Researcher: The target is an HTH arsR-type domain-containing protein from unclassified Spirochaetota.

Target sequence: MNREGGSLPNPSLEREIVLLHSRVCYGVADPKRVLMLYALEKGRLCVNELAAEVRLPQPAVSRHLRVLRERGLVRTERHGPTIYYSLGDHRLIEALNLLRAVLASRLAAERELAGPGRSGRPQRPKPRTRTRRRT

Starting nanobody, numbered sequentially along the chain: QVQLQESGGGLVQPGGSLRLSCAASGRISSYNDMSWFRQAPGKEREFVAVAISGSSTTFYADSVQGRFTVSRDDAKNTVYLQMNSLKPEDTAVYYCAILELTASGIGLHYWGQGTQVTVSS

Structure prediction before any mutation:
Amino acid sequence: MNREGGSLPNPSLEREIVLLHSRVCYGVADPKRVLMLYALEKGRLCVNELAAEVRLPQPAVSRHLRVLRERGLVRTERHGPTIYYSLGDHRLIEALNLLRAVLASRLAAERELAGPGRSGRPQRPKPRTRTRRRT
Amino acid sequence: QVQLQESGGGLVQPGGSLRLSCAASGRISSYNDMSWFRQAPGKEREFVAVAISGSSTTFYADSVQGRFTVSRDDAKNTVYLQMNSLKPEDTAVYYCAILELTASGIGLHYWGQGTQVTVSS
């Protein structure tokens, strides 16, 4: 049905947001799954290769791959006894890259990450009374 | 474990150019962001630019957009900042930083020692 007025609220947008949340947002709401998506950016991998790349046990990788596959964020390809995984849509990586850039600009406003730490050394969170860490 | 070394700072006239480099030594995950920050005397450190690993995606602070260009050479683990049309307000110590993405969700970050850039007539 064609819309009239053009500026009125669109109920189909609300439905789209619910789907976006449940399918795409949920899929990327875990750092392990995000790293798996990045590991697949360069090409397809089987479970063993992906587990080695992201340094997680194979059973954990398999569970996360099921979450991603059920949401269409990765796809599968059978080659004999082996199943290979690949990105469902590369635009997901592009979107994640933009979110990383947004994060970088916000870190300058958070003194903990913008302040000088020990040069060239990792900084790991420790129990603290300050709220320097991102809350 | 990772050490960052900035170079290329110095004294330059307004309107001039400088190119900063920051080389990382040690083992770095291929999933990282390389950034530049700066701190002028009496001011808080501020974000300048970021380059995302494995991507052409870059992002800049509004104050440097169109004048500065960040780039990286992943084979050398090096990030660059080309600074053109320099202004006195760009005078600062410039720091490079690396943020590694991890499966635990706790990022590891590393900072360089900084390099001085002075823009004055």

Modeller: All structures and outcomes here are computed predictions, and none is a measurement.

Researcher: Is the Asp33Ala+Leu99Gln candidate a better binder than the starting design?

Modeller: No, it is predicted to be far poorer. Asp33 in CDR1 packs against the target's Arg100 and forms a salt bridge with it, while Leu99 in CDR3 grazes the target's Leu107. Alanine removes the charge and glutamine puts a polar group beside a hydrophobic one. Either could matter, but the candidate has no reliable pose to inspect.

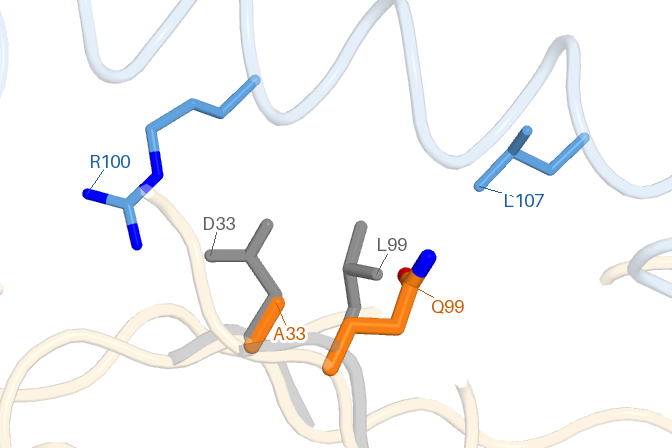
Asp33Ala+Leu99Gln laid onto the earlier pose near target Arg100 and Leu107, with old side chains gray, new ones orange and target residues blue. The close-ups each come from a single predicted structure, whose polar contacts are dashed; only those that persist from model to model count as bonds in the text.

Researcher: What does Ile52Asn+Ile106Ser do to the interaction?

Modeller: It loosens the predicted interaction. Ile52 in CDR2 rests against the target's Asn97 and Arg100, whereas Ile106 in CDR3 makes no lasting contact. Lost hydrophobic packing at 52 is the likelier cause, though the candidate's placement is uncertain.

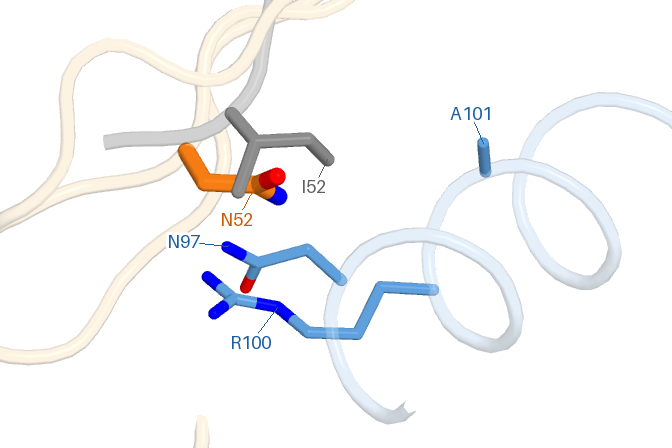
Ile52Asn beside target Asn97, Arg100 and Ala101.

Researcher: Where does Phe59Leu+Leu101Ile stand relative to the running best?

Modeller: Behind it in predicted binding, with no dependable pose. Phe59 in CDR2 covers the target's Ala101, and Leu101 in CDR3 leans on the target's Arg100. Both replacements remain hydrophobic, which suggests that shape matters at one or both positions.

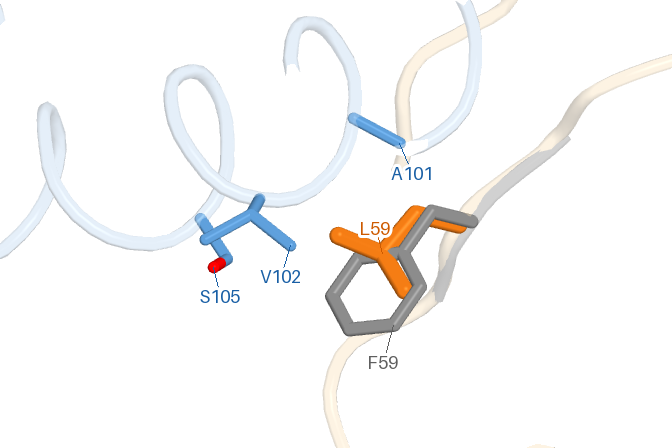
Phe59Leu laid onto the earlier pose near target Ala101, Val102 and Ser105.

Researcher: Is binding better after Thr57Ala+Thr102Leu, or not?

Modeller: Better, the prediction says, and this becomes the running best. In CDR2, alanine at 57 keeps threonine's packing against the target's Asn97. In CDR3, leucine at 102 only brushes the target's Pro31 and Leu35, as threonine does. The pose shifts and the binder's Phe59 gains contact with Asn97. That repositioning may help, but neither mutation can be credited alone.

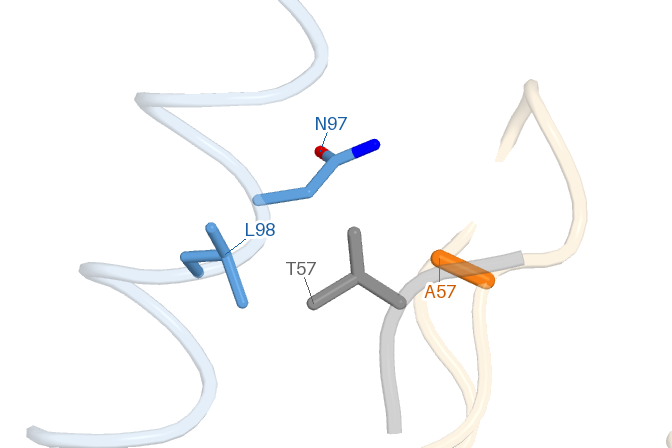
Thr57Ala beside target Asn97 and Leu98.

Researcher: What is the impact of Asp33Asn+Ile106Tyr on binding strength?

Modeller: Predicted strength decreases sharply. Asparagine keeps the shape of the binder's Asp33 but cannot form its salt bridge to the target's Arg100. Tyrosine adds bulk at a CDR3 position with no stable contact. Without a trustworthy pose, the cause stays open.

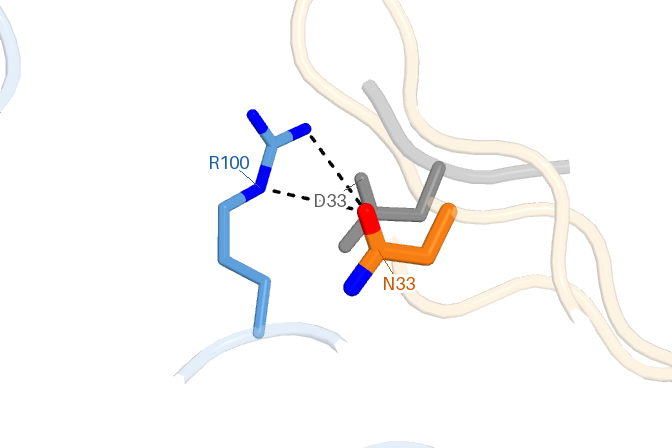
Asp33Asn beside target Arg100.

Researcher: How would you characterise the effect of Arg27Leu+Val50Thr?

Modeller: Unfavourable: modelled binding suffers. Position 27 in CDR1 has no regular contact before or after. Val50 in CDR2 sits on the target's Ala101 and Ala104, but in the shifted pose threonine only skims Ala104. A hydroxyl probably suits this small nonpolar patch less well than a methyl.

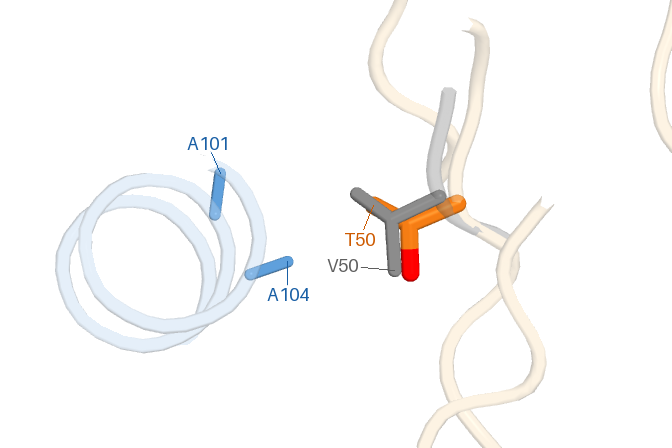
Val50Thr beside target Ala101 and Ala104.

Researcher: Does Val50Ile+Gly105Asp make a better binder than the running best?

Modeller: No, a poorer one in the prediction. Isoleucine at 50 replaces valine's packing with glancing contacts to the target's Arg100, Ala101 and Ala104. Aspartate in CDR3 loses glycine's faint contact with the target's Pro31. The pose moves, and framework Phe37 leaves the target's Leu107. Valine may be just the size for that space, though the aspartate could also contribute.

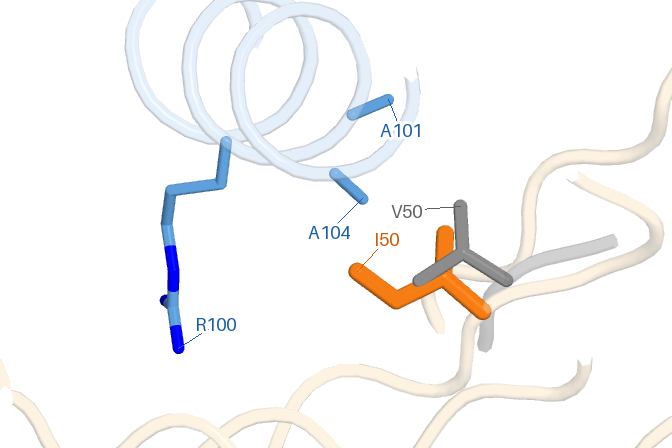
Val50Ile beside target Arg100, Ala101 and Ala104.

Researcher: What happens to the interaction with Asn32Ser+Ala103Pro?

Modeller: It is predicted to loosen greatly, and no clear pose emerges. Asn32 in CDR1 has a backbone hydrogen bond to the target's Arg100, which serine could in principle keep. Ala103 in CDR3 lightly touches the target's Pro31, Lys32, Leu35 and Leu56. Proline restricts the backbone, so a distorted loop is one possible explanation.

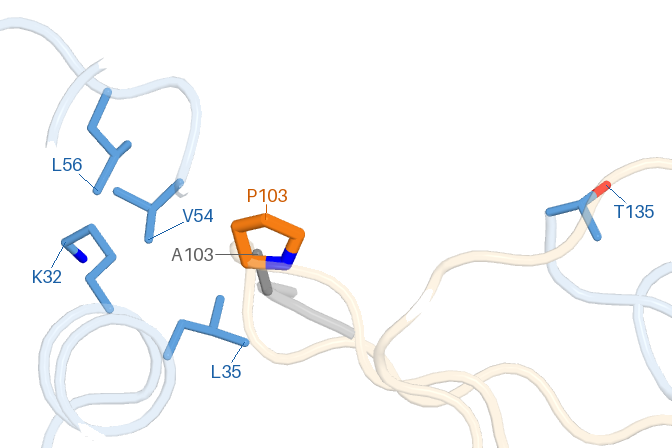
Ala103Pro near target Lys32, Leu35, Val54 and Leu56.

Researcher: Where does Asp33Ser+Ser104Gly rank against the running best?

Modeller: Behind it in computed binding. The pose shifts, and serine at 33 only grazes the target's Arg100 and Ala104, replacing both packing and a salt bridge. In CDR3, position 104 trades a faint contact with the target's Pro31 for one with Thr129. Serine may offer Arg100 too little surface, and glycine may make the loop floppier.

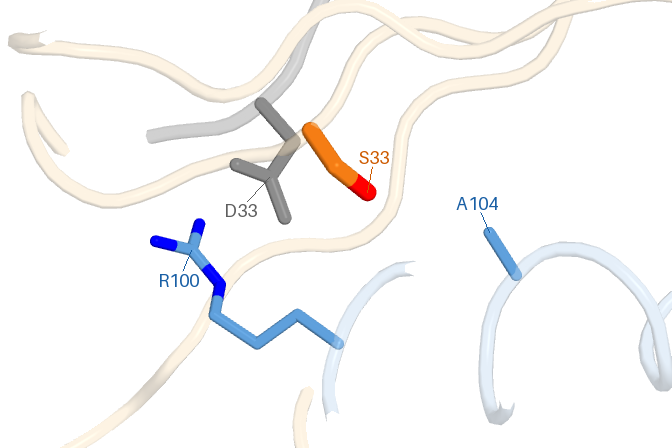
Asp33Ser beside target Arg100 and Ala104.

Researcher: Does binding improve after Ser55Glu+Leu101Asp?

Modeller: No, it is predicted to be much worse, with the placement unresolved. The binder's Leu101 packs against the target's Tyr38 and Arg100, and Ser55 in CDR2 lies loosely by the target's Glu41, Ile93 and Asn97. Aspartate removes hydrophobic surface, while glutamate may be repelled by Glu41.

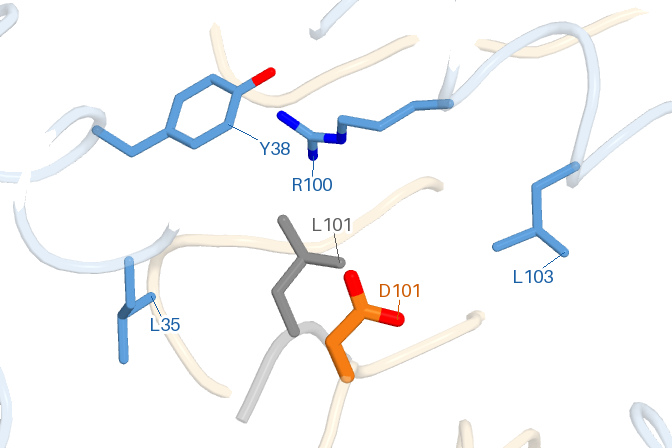
Leu101Asp laid onto the earlier pose near target Leu35, Tyr38, Arg100 and Leu103.

Researcher: How does Tyr31His+Asp33Gln affect binding strength?

Modeller: Expected strength falls steeply. Tyr31 in CDR1 packs against the target's Leu35, Tyr38, Ala39 and Glu53, and hydrogen-bonds to Glu53. The shorter histidine probably cannot do all that, and glutamine at 33 gives up the salt bridge to the target's Arg100. The candidate has no convincing pose to confirm either idea.

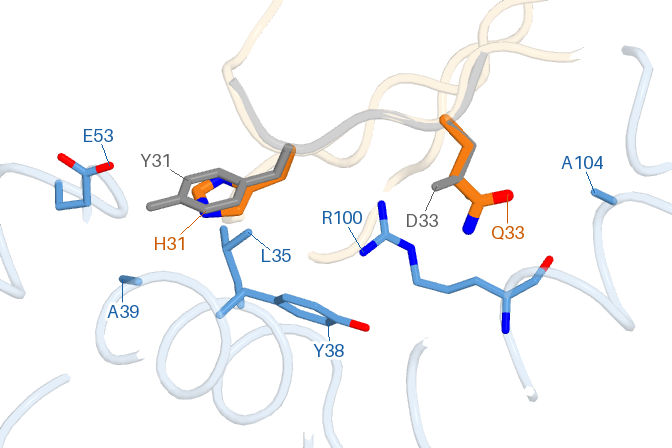
Tyr31His+Asp33Gln laid onto the earlier pose near target Leu35, Tyr38, Ala39, Glu53 and Arg100.

Researcher: What is the effect of Leu102Val+Ala103Val on binding?

Modeller: Unfavourable, according to the prediction. As the pose shifts, CDR3 position 102 loses its light contact with the target's Pro31 and Leu35, while valine at 103 packs against the target's Leu35 and Leu56 more fully than alanine. The contacts do not readily explain the decline, and added packing evidently guarantees nothing.

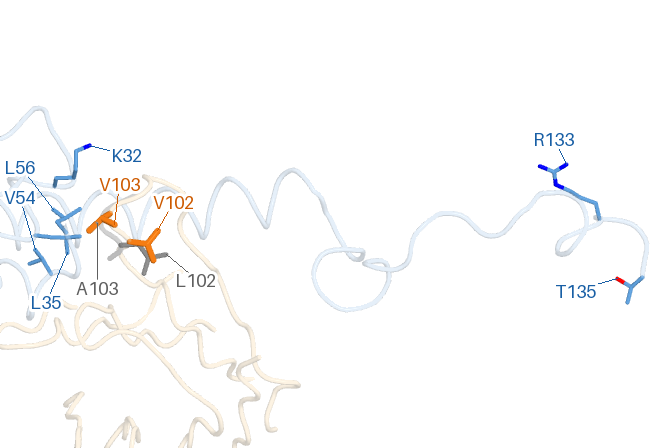
Leu102Val+Ala103Val near target Lys32, Leu35, Val54 and Leu56.

Researcher: Is the Ser53Gln+His109Pro candidate a better binder than the running best?

Modeller: Yes, it is predicted to be better, and both mutations carry forward. Position 53 in CDR2 just reaches the target's Arg100 before and after. In CDR3, His109 rests on the target's Leu107, whereas proline rests on Leu113 in a shifted pose. The binder's Ile106 also gains packing against the target's Leu103. Proline may steady the loop, but its contribution is not isolated.

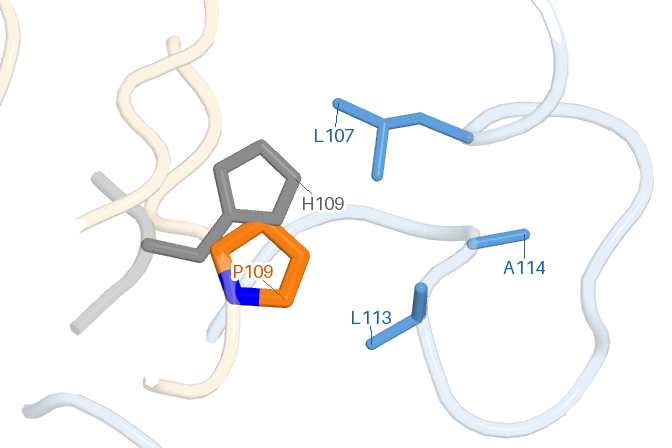
His109Pro near target Leu107, Leu113 and Ala114.

Researcher: What does Tyr31Glu+Ser104Phe do to the interaction?

Modeller: It loosens the modelled interaction. Glutamate at 31 keeps none of tyrosine's contacts, perhaps because it lacks the ring and shares the charge of the target's Glu53. Phenylalanine at 104 loses serine's slight contact with the target's Pro31. The binder shifts, gaining contacts through Phe37, Gln53 and Trp111 but losing others through Phe47, Ile106 and Pro109. The gains apparently do not compensate.

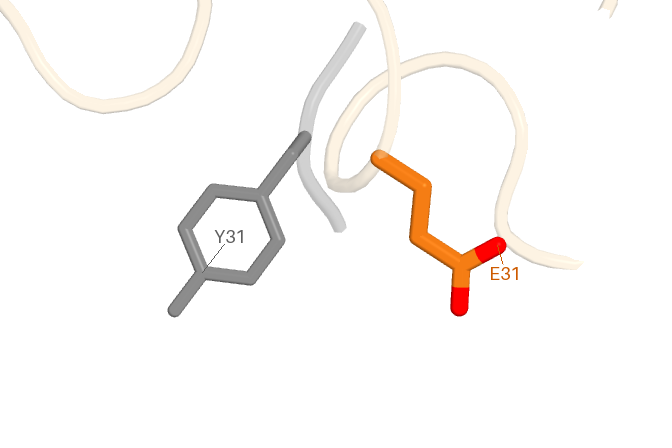
Tyr31Glu with the old binder laid onto the new pose, and no target residue close enough to be drawn.

Researcher: Where does Asp33Leu+Phe59Met stand against the running best?

Modeller: Far behind in predicted binding, and without a settled pose. Leucine at 33 cannot keep the salt bridge to the target's Arg100. The binder's Phe59 now spans the target's Asn97, Leu98 and Ala101, and flexible methionine may be a poor substitute for its flat ring.

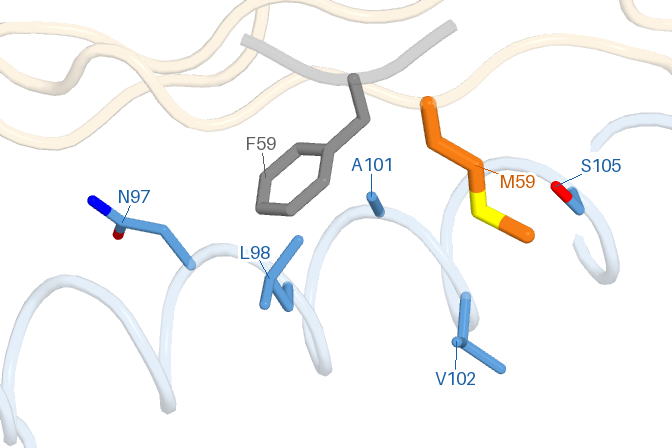
Phe59Met near target Asn97, Leu98 and Ala101.

Researcher: Is binding better after Phe59Lys+Leu101Ile?

Modeller: No, the prediction is far worse. Lysine at 59 keeps the target's Ala101 but loses Asn97 and Leu98. At 101, leucine contacts the target's Leu35 and Tyr38, while isoleucine contacts Leu35 and Arg100. The pose shifts, and the binder's Tyr31 loses the target's Ala39. Reduced packing in both areas plausibly accounts for the drop.

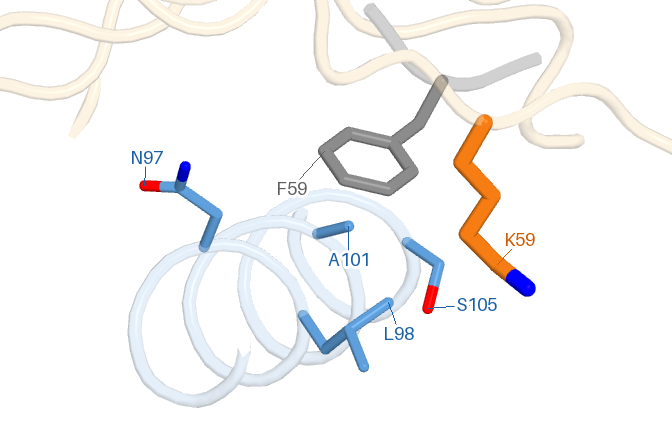
Phe59Lys near target Asn97, Leu98, Ala101 and Ser105.

Researcher: What impact does Asp33Thr+Gly107Ser have on binding strength?

Modeller: Predicted strength increases, making this the running best. Threonine at 33 packs against the target's Arg100 in place of the salt bridge, so that charge pair is dispensable here. Its compact, branched shape may fit where the other replacements do not, although each comes with a second mutation. Position 107 in CDR3 has no persistent contact either way. Framework Trp111 gains the target's Ala108, and the binder's Ile106 loses the target's Leu103.

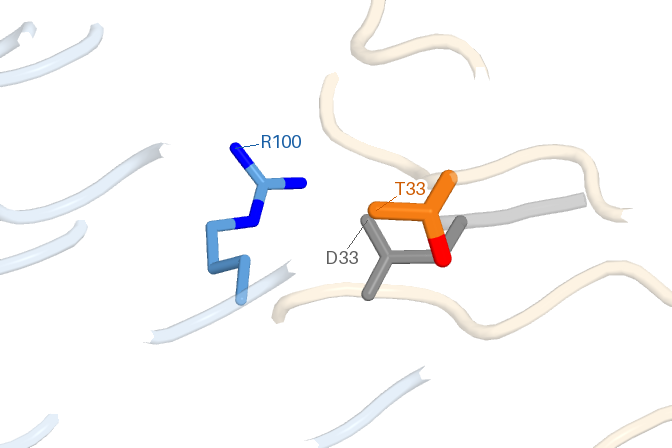
Asp33Thr beside target Arg100.

Researcher: How would you describe the effect of Phe59Tyr+Leu101Arg?

Modeller: Strongly unfavourable for predicted binding, with no credible pose. The binder's Leu101 lies against the target's Val34, Leu35 and Tyr38, so arginine would bring a charge into a hydrophobic patch. Tyrosine keeps the ring at 59 but adds a hydroxyl near the target's Asn97, Leu98 and Ala101. Either may be responsible.

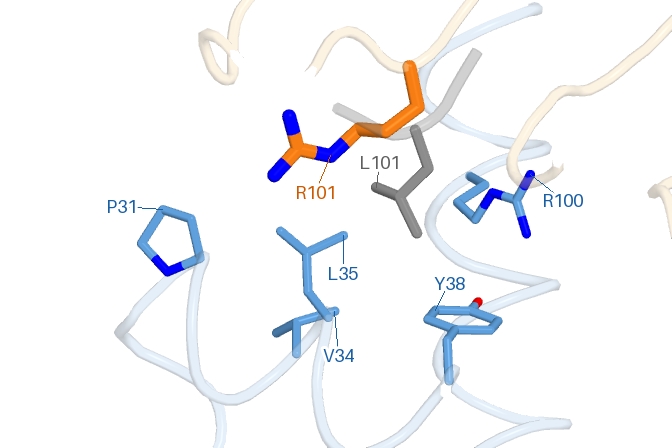
Leu101Arg near target Pro31, Val34, Leu35, Tyr38 and Arg100.

Researcher: Which design is best overall?

Modeller: The one carrying Asp33Thr+Ser53Gln+Thr57Ala+Thr102Leu+Gly107Ser+His109Pro. It has a confidently modelled interface and is predicted to bind far better than the starting design.

Final sequence: QVQLQESGGGLVQPGGSLRLSCAASGRISSYNTMSWFRQAPGKEREFVAVAIQGSSATFYADSVQGRFTVSRDDAKNTVYLQMNSLKPEDTAVYYCAILELLASGISLPYWGQGTQVTVSS

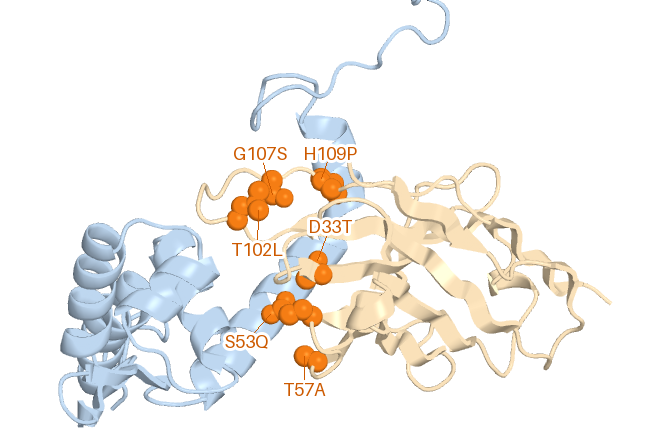
The whole final complex, with the target pale blue, the binder pale orange and side chains that differ from the start as orange spheres.

Researcher: What does this target want from a binder?

Modeller: The predictions favour close, largely nonpolar packing on two helical surfaces. On one, the binder's Tyr31 covers the target's Leu35, Tyr38 and Ala39 and hydrogen-bonds to Glu53, while the binder's Leu101 meets Val34, Leu35 and Tyr38.

The other runs from the target's Asn97 to Ala108. In CDR2, it favours valine at 50 over the target's Ala101 and Ala104, isoleucine at 52 and a small residue at 57 against Asn97, and phenylalanine at 59 across Asn97, Leu98 and Ala101. The target's Arg100 takes packing from the binder's Thr33 and Ile52, and hydrogen bonds from Gln53 and the Asn32 backbone. The binder's Leu99 and Pro109, with framework Phe37, Arg45, Phe47 and Trp111, together cover the target's Leu103, Ala104, Ser105, Leu107 and Ala108.

Since the mutations come in pairs, single-position lessons remain inferences. The predictions argue against charge at binder positions 31, 59 and 101, polar replacements at 50 and 52, and even conservative swaps at 50, 59 and 101. At 33 they favour threonine, with aspartate next, and disfavour alanine, serine, asparagine, glutamine and leucine.